User: The target is the GGDEF domain of the cyclic di-GMP phosphodiesterase PA2567 from Pseudomonas aeruginosa: GALTVIAADLLPLALLNTIIRTLGYPFSNDLMLEARDRIRAELPDFTLYKISPTRFGLLLPRQQQEETESVCLRLLRAFESPVVCRGIPIKANVGLGVLPLADDTLDGDQDWLRLVVSAADDARDRGVGWARYNPP

The starting binder is an antibody Fv: VH: QVQLVQSGAEVKKPGASVKVSCKGSGYTFTDYYIHWVRQAPGQRLEWIGEIDPEDGETKYNQKFKGRVTLTVDISASTAYMELSSLRSEDTAVYYCARGAYRSRGSQLDIWGQGTLVTVSS VL: DVVMTQSPLSLPVTPGEPASISCRSSQSLEHPIINNPFNWYLQKPGQSPQLLIYGGEVRDSGVPDRFSGSGSGTDFTLKISRVEAEDVGVYYCMQSLQLPHTFGQGTKVEIK

Structure prediction before any mutation:
């Protein structure tokens, strides 16, 4: 494909809801910003997008397609250490989904976002760290 | 610079009360809990209690509940610990310490210099 | 109350050698959100305690990288890869999972 999307799912939604209930919504927002900053520090040459309350996206252009596994492993390693938010060390539970796209533009009407998020959820649930989307 | 500065040493008789102050500076006082910890001579550190300066909520080590009262004066950025019905075994250095946001997982990252309270007849 | 037990209680060291301190909690410190509500402090002679390690493994700002923390559940370890003269004092572990928060007995590190 001309473009590869990586979705980084940082923690299950149930854990985010527990964090909000016990530590507050402003804390949960700061936690996601700390995670964003860690990703930016590890991968400064990539554009980072927020997909959902617990998910970020990265775009790898064609000339960097061969770097996909290396990027995934760097992200996973970056989150082996806790995310410290307001002095509280928070466990991350990261899963990464990978989806190659046929062209180099994103289309808001396409189902690609659901597919890459599904791969990320699957990777975390299976404990494999990262997974490429496999059609059924 | 973030710091906590405590009131000076006190000598008290058994049965009296003592009130130790702890003034915070260099940070937003209401964003962090204040914890109180004591250390009797030759003994381990002992947690006394904590206070959330934002709403005044307190939690106490049950060992001291009934004799200890924690309060804050937000306008002065100052926390207070009052210990009543003093006994000789209350002789210790009393510390205040700043706890991380919402106290759970609290790291006590900044400590006051300590206040020696001596209880003797 | 959660009992924190340190070993050894006295640790004479030669500068330049490694040192290791163990701390065991009477209950598991696992938490679904917080990574190890467990801290290490150093109290140098005549001083207040100072934070070294929090979250079991996270060095506080300004703490040299010769200090490292590890462990989970009930067993935690502080290591000093090469002890320096300024490292003398009493080391305390602390759990912050349950109230009351509780400290270990202390480990006195001194130059032999």

Where does it sit?

Advisor: Mainly along the target's loop and strand residues from Pro82 to Lys91, and against helical Thr18, Ile19 and Leu23. Binder residues always carry VH or VL here, and all others are the target's. Numbering is sequential along each chain. Every structure, gain, loss and tie is a computed estimate, not a measurement. Each mutant is compared with the parent, the best design so far.

User: True or false: VH p.Arg102Leu and p.Gln107His with VL p.His31Glu and p.Gly55Val would cost some binding.

Advisor: True, predicted binding falls. In the parent, VH Arg102 rests on Leu23 and VH Gln107 on Gly87, while VL His31 grazes Lys91 and VL Gly55 grazes Pro89. The mutant cannot be placed reliably, so the cause is unclear.

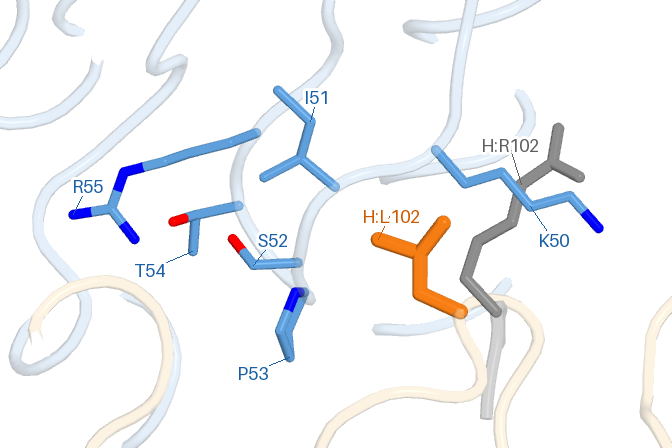
VH p.Arg102Leu near Lys50 to Arg55, with the parent overlaid on the mutant's pose, the old side chain gray, the new one orange and target residues blue. Here and below, any dashes link polar atoms that lie close in one sampled model; the text follows the consensus of the predictions, so the two can differ.

User: Do VH p.Gly105Ser, p.Ser106Ile and p.Asp109Asn with VL p.Phe38Leu weaken or strengthen the association?

Advisor: Neither, by prediction, so the parent stays. None of these positions has a steady contact beforehand, and VH Ser105 only brushes Ile88. VH Ser103 gains packing on Ile88, but CDR-H3 loses it on Leu23 and Gly87.

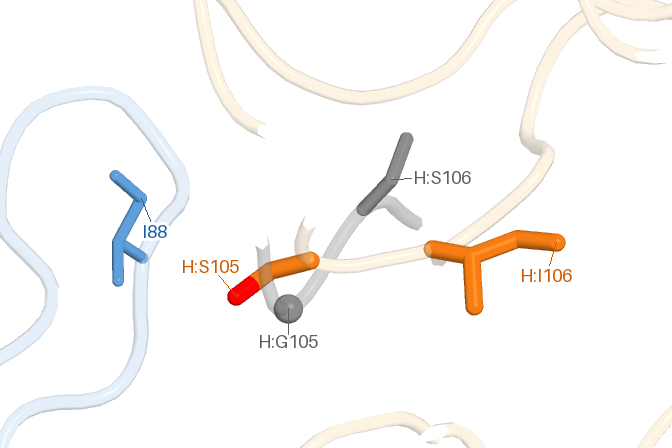
VH p.Gly105Ser and p.Ser106Ile beside Ile88.

User: Would VH p.Asp55Asn and p.Gly105Val hurt the binder's grip?

Advisor: No, the predicted grip improves greatly, and this becomes the parent. Neither position steadily touches the target, before or after. Elsewhere, VH Tyr101 gains Ile88, while VH Ala100 stops packing on Gly87 and VH Arg102 on Leu23. Replacing flexible glycine with branched valine may restrict CDR-H3 to a useful shape, but the contacts do not explain so large a gain.

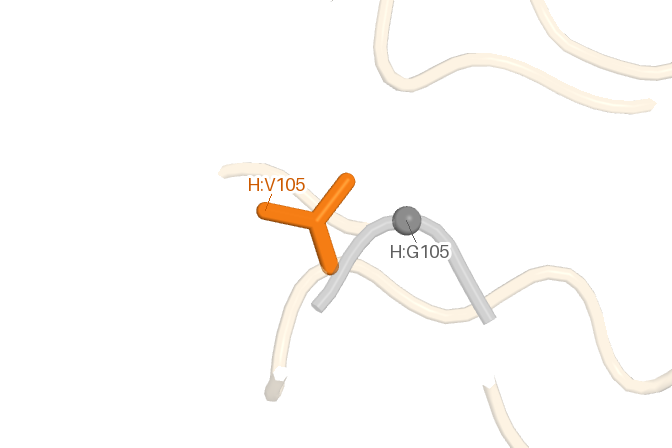
VH p.Gly105Val, with no target residue close enough to draw.

User: Evaluate VH p.Ile34Met, p.Ala100Ser and p.Ser103Leu with VL p.Ile34Val against the parent.

Advisor: This mutant probably outperforms it and is carried forward. VH Ser103 hardly reaches Leu23 and Ile88, whereas the larger, nonpolar leucine packs against them. VL Val34 settles on Pro89, and VL Ile33 adds Thr22, though the backbone hydrogen bonds to Lys91 go. VH Met34 and VH Ser100 make no steady contact. Covering the hydrophobic patch plausibly helps, but no substitution is isolated.

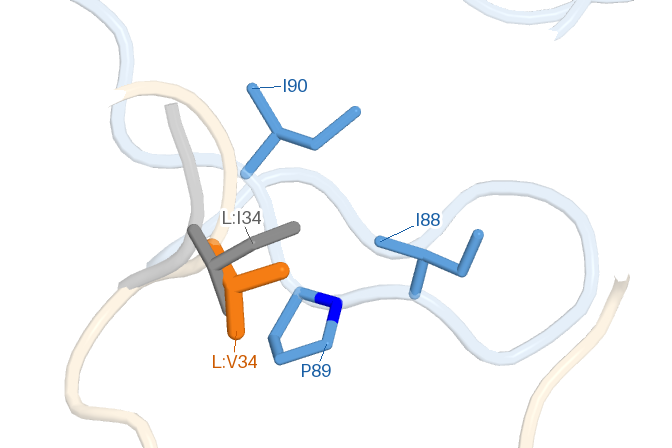
VL p.Ile34Val beside Ile88, Pro89 and Ile90.

User: Do VH p.Tyr101Phe and p.Leu103Ile with VL p.Asn35Gln and p.Tyr54Leu make the binder stick better?

Advisor: No, predicted binding is slightly worse. VH Phe101, lacking the hydroxyl, loses the hydrogen bond to Arg86, along with packing on Ile88. VH Ile103 trades Ile88 for Thr22, and VL Leu54 loses Val84. VL Gln35 preserves asparagine's contacts, so the cost may lie with the other substitutions.

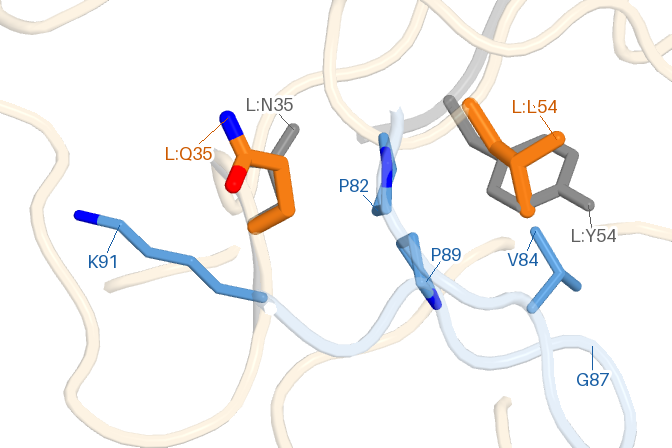
VL p.Asn35Gln and p.Tyr54Leu among Pro82, Val84, Pro89 and Lys91.

User: True or false: VL p.Ile33Leu and p.Val58Leu would cost some binding.

Advisor: True, modelled binding drops. VL Leu33 keeps Ile19 and Ile90 but exchanges Thr18 and Thr22 for Leu15, and VL Leu58 loses Val84. A backbone hydrogen bond and salt bridge gained at Lys91 do not compensate. Both positions stay hydrophobic, which suggests that side-chain shape matters.

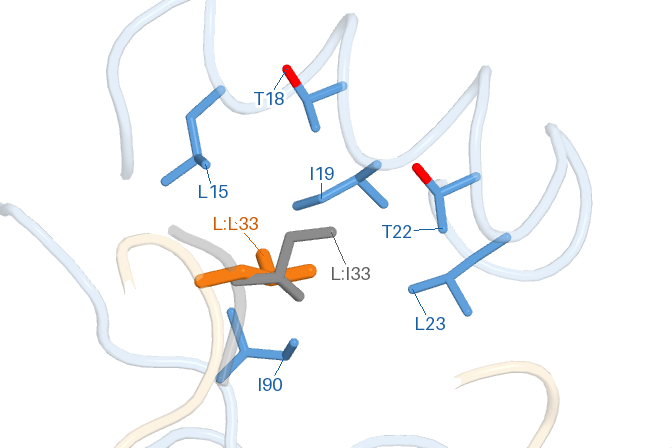
VL p.Ile33Leu among Leu15, Thr18, Ile19, Thr22 and Ile90.

User: Do VH p.Tyr101Phe and VL p.Val34Ile, p.Asn35Trp and p.Asn36Glu weaken or strengthen the association?

Advisor: They weaken it sharply in the prediction. VL Trp35 adds Ser81 and VL Ile34 adds Ile88, while VL Glu36 has no steady partner. However, VL Ile33 slips off Ile19 and Ile90, and VH Phe101 cannot hydrogen-bond to Arg86. The bulky tryptophan may push CDR-L1 out of position.

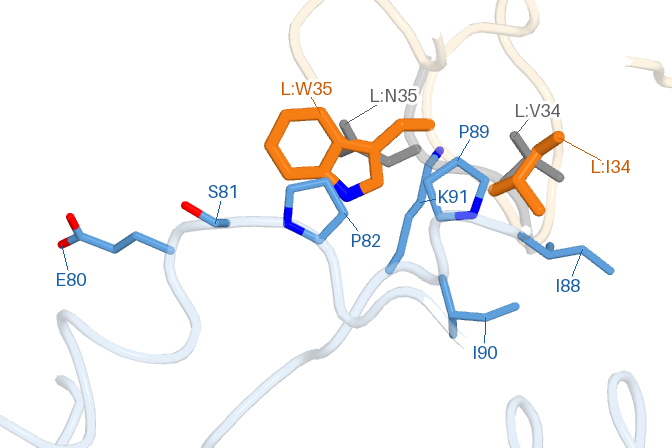
VL p.Asn35Trp and p.Val34Ile near Ser81, Pro82, Ile88 and Pro89.

User: Would VL p.Ile33Tyr, p.Asn35Met, p.Tyr54Ile and p.Glu57Phe hurt the grip?

Advisor: Yes, it is expected to weaken. VL Met35 keeps the old contacts and VL Phe57 adds Ser81, but VL Tyr33 leaves Thr18 and Thr22 for Leu15, VL Ile54 loses Val84, and VH Tyr101 loses Ile88. These losses echo earlier weaker mutants, so that packing may be hard to replace.

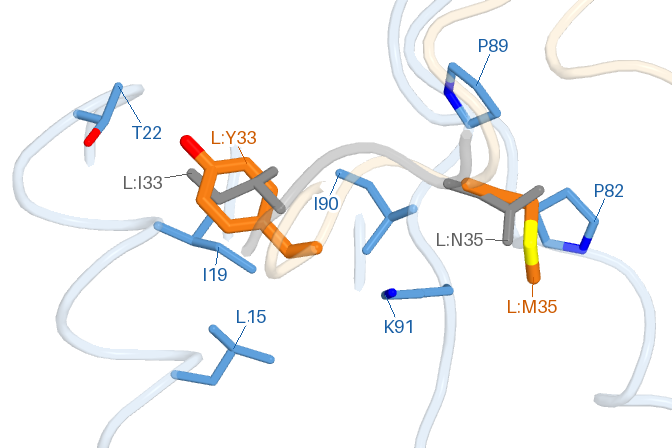
VL p.Ile33Tyr and p.Asn35Met near Leu15, Ile19, Pro82 and Pro89.

User: Evaluate VH p.Asn55Asp and p.Gln107His against the parent.

Advisor: The mutant probably matches it and is not kept. VH His107 gives up glutamine's hydrogen bond to the Gly87 backbone, so that bond seems dispensable. VH position 55 has no steady contact either way. Its apparently harmless reversal points indirectly to VH Val105 as the source of the earlier large gain.

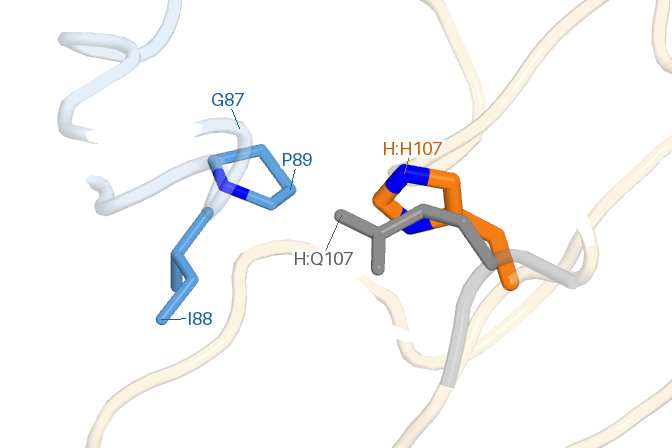
VH p.Gln107His beside Gly87, Ile88 and Pro89.

User: Do VL p.Pro32Ile, p.Tyr54Trp, p.Gly55Ile and p.Glu57Lys make it stick better?

Advisor: No, predicted binding is far worse, with no trustworthy placement. In the parent, VL Pro32 skims Leu15, VL Tyr54 covers Val84 and Pro89, VL Gly55 lies by Pro89, and VL Glu57 meets Pro82. Added bulk may crowd this surface, and the charge reversal could contribute.

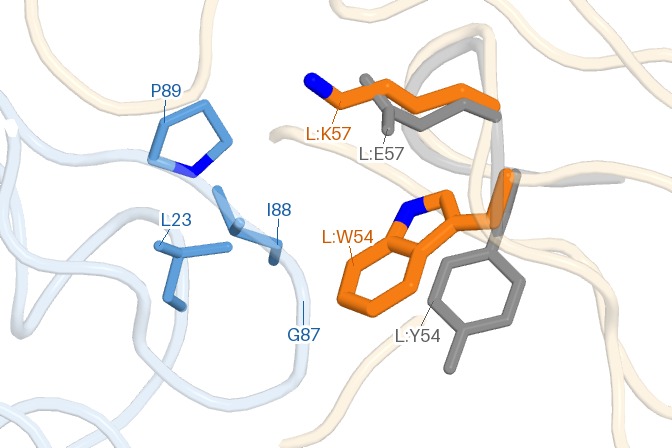
VL p.Tyr54Trp and p.Glu57Lys near Leu23 and Gly87 to Pro89, with the parent overlaid on the mutant's pose.

User: True or false: VH p.Asp109Ser with VL p.Pro32Glu, p.Val34Ile and p.Phe38Leu would cost some binding.

Advisor: False; predicted binding is retained, and the parent stays. VL Ile34 sits on Pro89 as valine does, VL Glu32 makes only glancing contact, and the other two positions have no steady partner. Lys91 gains a salt bridge and backbone hydrogen bonds while VL Ile33 loses Thr22, with no net benefit.

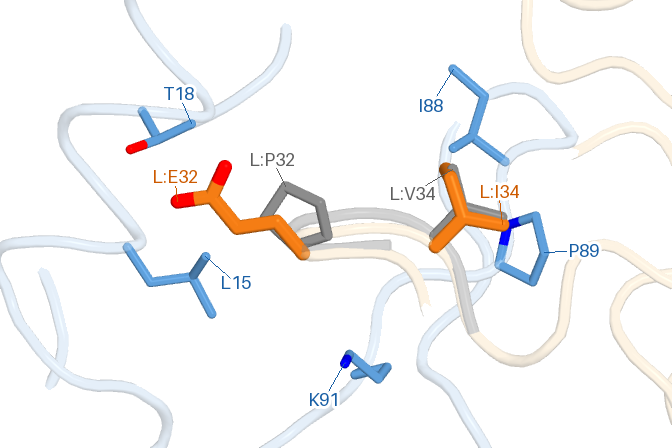
VL p.Val34Ile and p.Pro32Glu near Leu15, Thr18, Pro89 and Lys91.

User: Do VL p.Val34Arg and p.Asn35Trp weaken or strengthen the association?

Advisor: They greatly weaken the computed association. Long, charged VL Arg34 loses valine's packing on nonpolar Pro89. VL Trp35 spreads onto Glu80 and Ser81, but VH Tyr101 comes off Phe27 and Ile88. Both mutants with this tryptophan fare badly, which suggests excess bulk, although neither isolates it.

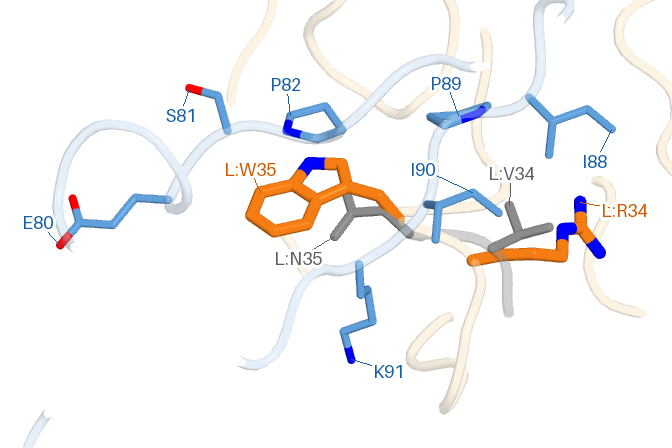
VL p.Asn35Trp and p.Val34Arg near Glu80 to Pro82 and Ile88 to Lys91.

User: Would VH p.Arg104Ser, p.Leu108Phe and p.Asp109Ser with VL p.Leu99Ala hurt the grip?

Advisor: No, the predicted grip improves slightly, making this the parent. None of these positions contacts the target steadily in either design, so the contacts leave the small gain unexplained.

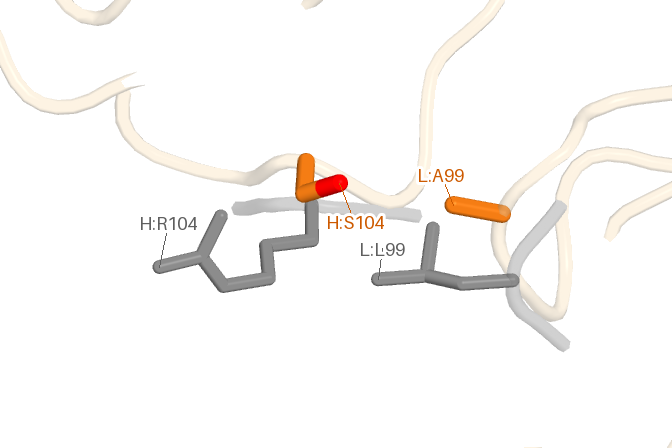
VH p.Arg104Ser and VL p.Leu99Ala, with no target residue close enough to draw.

User: Evaluate VH p.Tyr101Phe with VL p.Val34Ile against the parent.

Advisor: It probably underperforms. VH Phe101 still lies against Phe27, Arg86 and Ile88 but loses the hydrogen bond to Arg86. VL Ile34 keeps Pro89, while VL Ile33 loses Ile90 and VL Val58 loses Pro82. Since VL Ile34 also appears in a neutral mutant, the missing hydroxyl is the likelier cause.

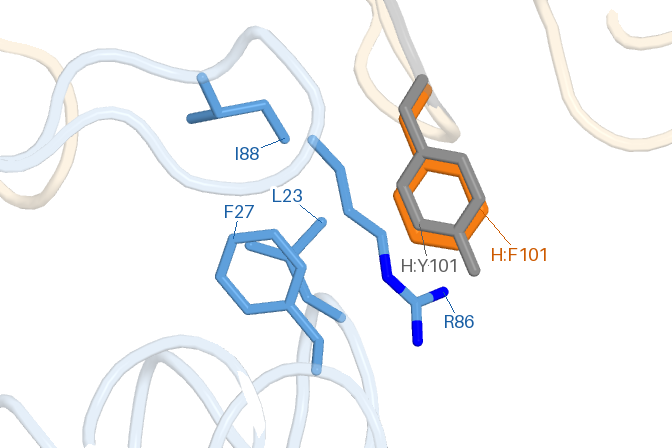
VH p.Tyr101Phe among Leu23, Phe27, Arg86 and Ile88.

User: Do VL p.Ile33Phe, p.Asn35Phe, p.Tyr54Glu and p.Glu57Arg make it stick better?

Advisor: No, expected binding is far worse, and the mutant's position is uncertain. The replaced residues cover the target's helix, Pro82, Val84 and Pro89. Rings may overfill the space around CDR-L1, and glutamate is a poor chemical match for Val84 and Pro89.

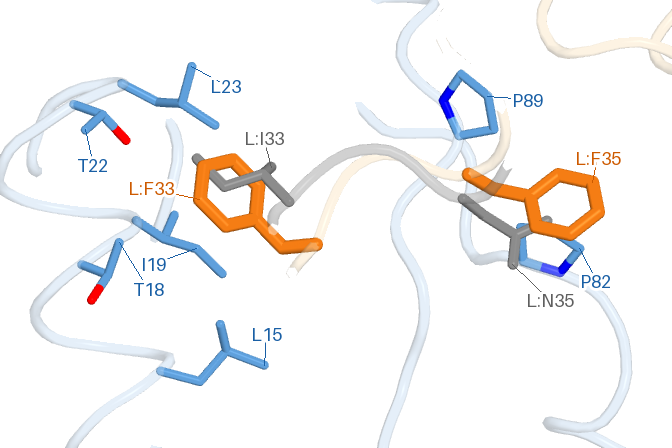
VL p.Ile33Phe and p.Asn35Phe near Thr18, Ile19, Thr22, Pro82 and Pro89.

User: True or false: VH p.Leu103Ser with VL p.Val34Ile, p.Phe38Leu and p.Ala99Leu would cost some binding.

Advisor: True, binding is predicted to fall. Small, polar VH Ser103 only brushes Leu23 and Ile88, where leucine packs. VL Ile34 keeps Pro89, and VL Leu38 and VL Leu99 have no steady contact. This supports a role for VH Leu103, though the accompanying substitutions may contribute.

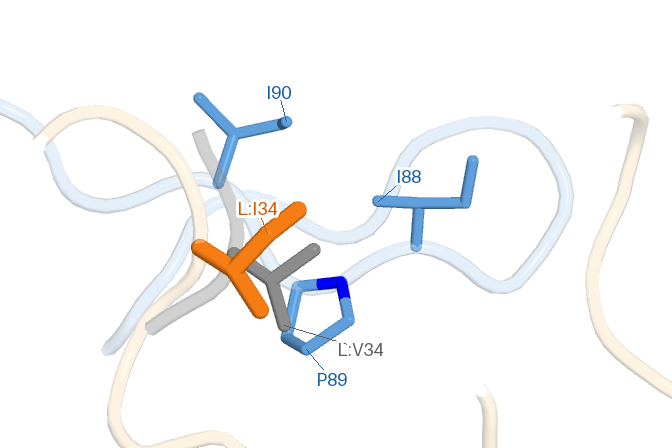
VL p.Val34Ile beside Ile88, Pro89 and Ile90.

User: Do VL p.Tyr54Asp and p.Val58Tyr weaken or strengthen the association?

Advisor: They severely weaken the modelled association, and no dependable pose emerges. VL Tyr54 and VL Val58 together cover Pro82, Val84 and Pro89. Aspartate would bring charge to that nonpolar surface, and tyrosine may be too large for valine's place.

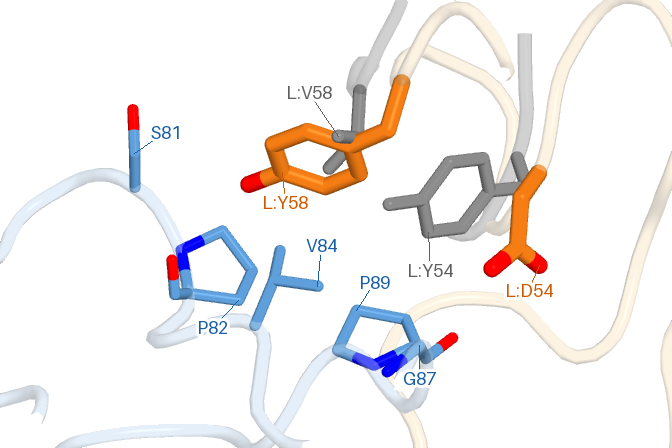
VL p.Val58Tyr and p.Tyr54Asp near Pro82, Val84 and Pro89.

User: Would VL p.Val34Tyr, p.Asn35Lys, p.Gly55Phe and p.Glu57Tyr hurt the grip?

Advisor: Yes, the predicted grip is far weaker, and the complex is poorly defined. The parent's residues lie around Pro82 and Pro89, and every replacement is larger, so crowding is a reasonable inference.

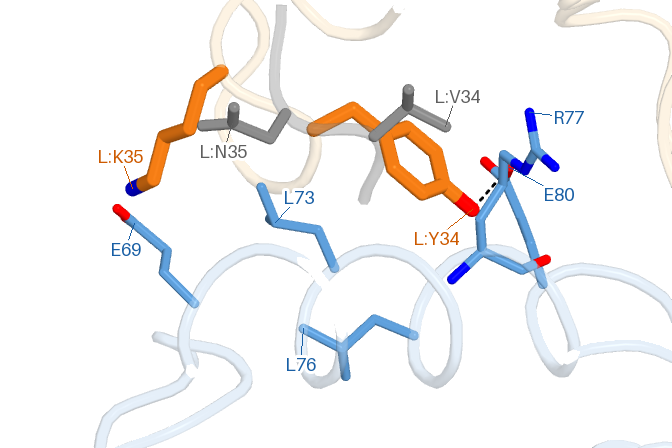
VL p.Val34Tyr and p.Asn35Lys near Leu73, Leu76, Arg77 and Glu80, with the parent overlaid on the mutant's pose.

User: Which design is best overall, and what does this target want?

Advisor: The current parent, predicted to bind far better than the start. It carries VH p.Ile34Met, p.Asp55Asn, p.Ala100Ser, p.Ser103Leu, p.Arg104Ser, p.Gly105Val, p.Leu108Phe and p.Asp109Ser, with VL p.Ile34Val and p.Leu99Ala.

Its sequence is: VH: QVQLVQSGAEVKKPGASVKVSCKGSGYTFTDYYMHWVRQAPGQRLEWIGEIDPENGETKYNQKFKGRVTLTVDISASTAYMELSSLRSEDTAVYYCARGSYRLSVSQFSIWGQGTLVTVSS VL: DVVMTQSPLSLPVTPGEPASISCRSSQSLEHPIVNNPFNWYLQKPGQSPQLLIYGGEVRDSGVPDRFSGSGSGTDFTLKISRVEAEDVGVYYCMQSLQAPHTFGQGTKVEIK

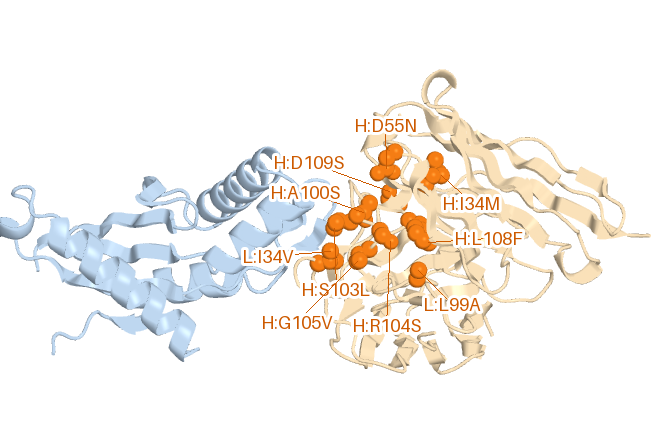
The final complex, with the target pale blue, the binder pale orange and side chains that differ from the start as orange spheres.

The predictions favor closely fitted, mostly nonpolar packing. In CDR-H3, that means VH Tyr101, with its ring against Phe27 and Ile88 and a hydrogen bond to Arg86, and VH Leu103 over Leu23 and Ile88. VH Val105 may help indirectly by shaping the loop.

On VL, they favor branched VL Ile33 between the helix and Ile90, valine or isoleucine at VL position 34 against Pro89, and compact VL Asn35, whose backbone pairs with that of Pro89. Aromatic VL Tyr54 and small, hydrophobic VL Val58 cover Val84, with VL Glu57 against Pro82.

Because the substitutions come in groups, the cautions are inferences: avoid large rings at VL positions 33 and 35, charge at VL positions 34 and 54, bulk in place of VL Gly55, and loss of the VH Tyr101 hydroxyl. Extra polar bonds to Lys91 are not predicted to make up for lost hydrophobic packing.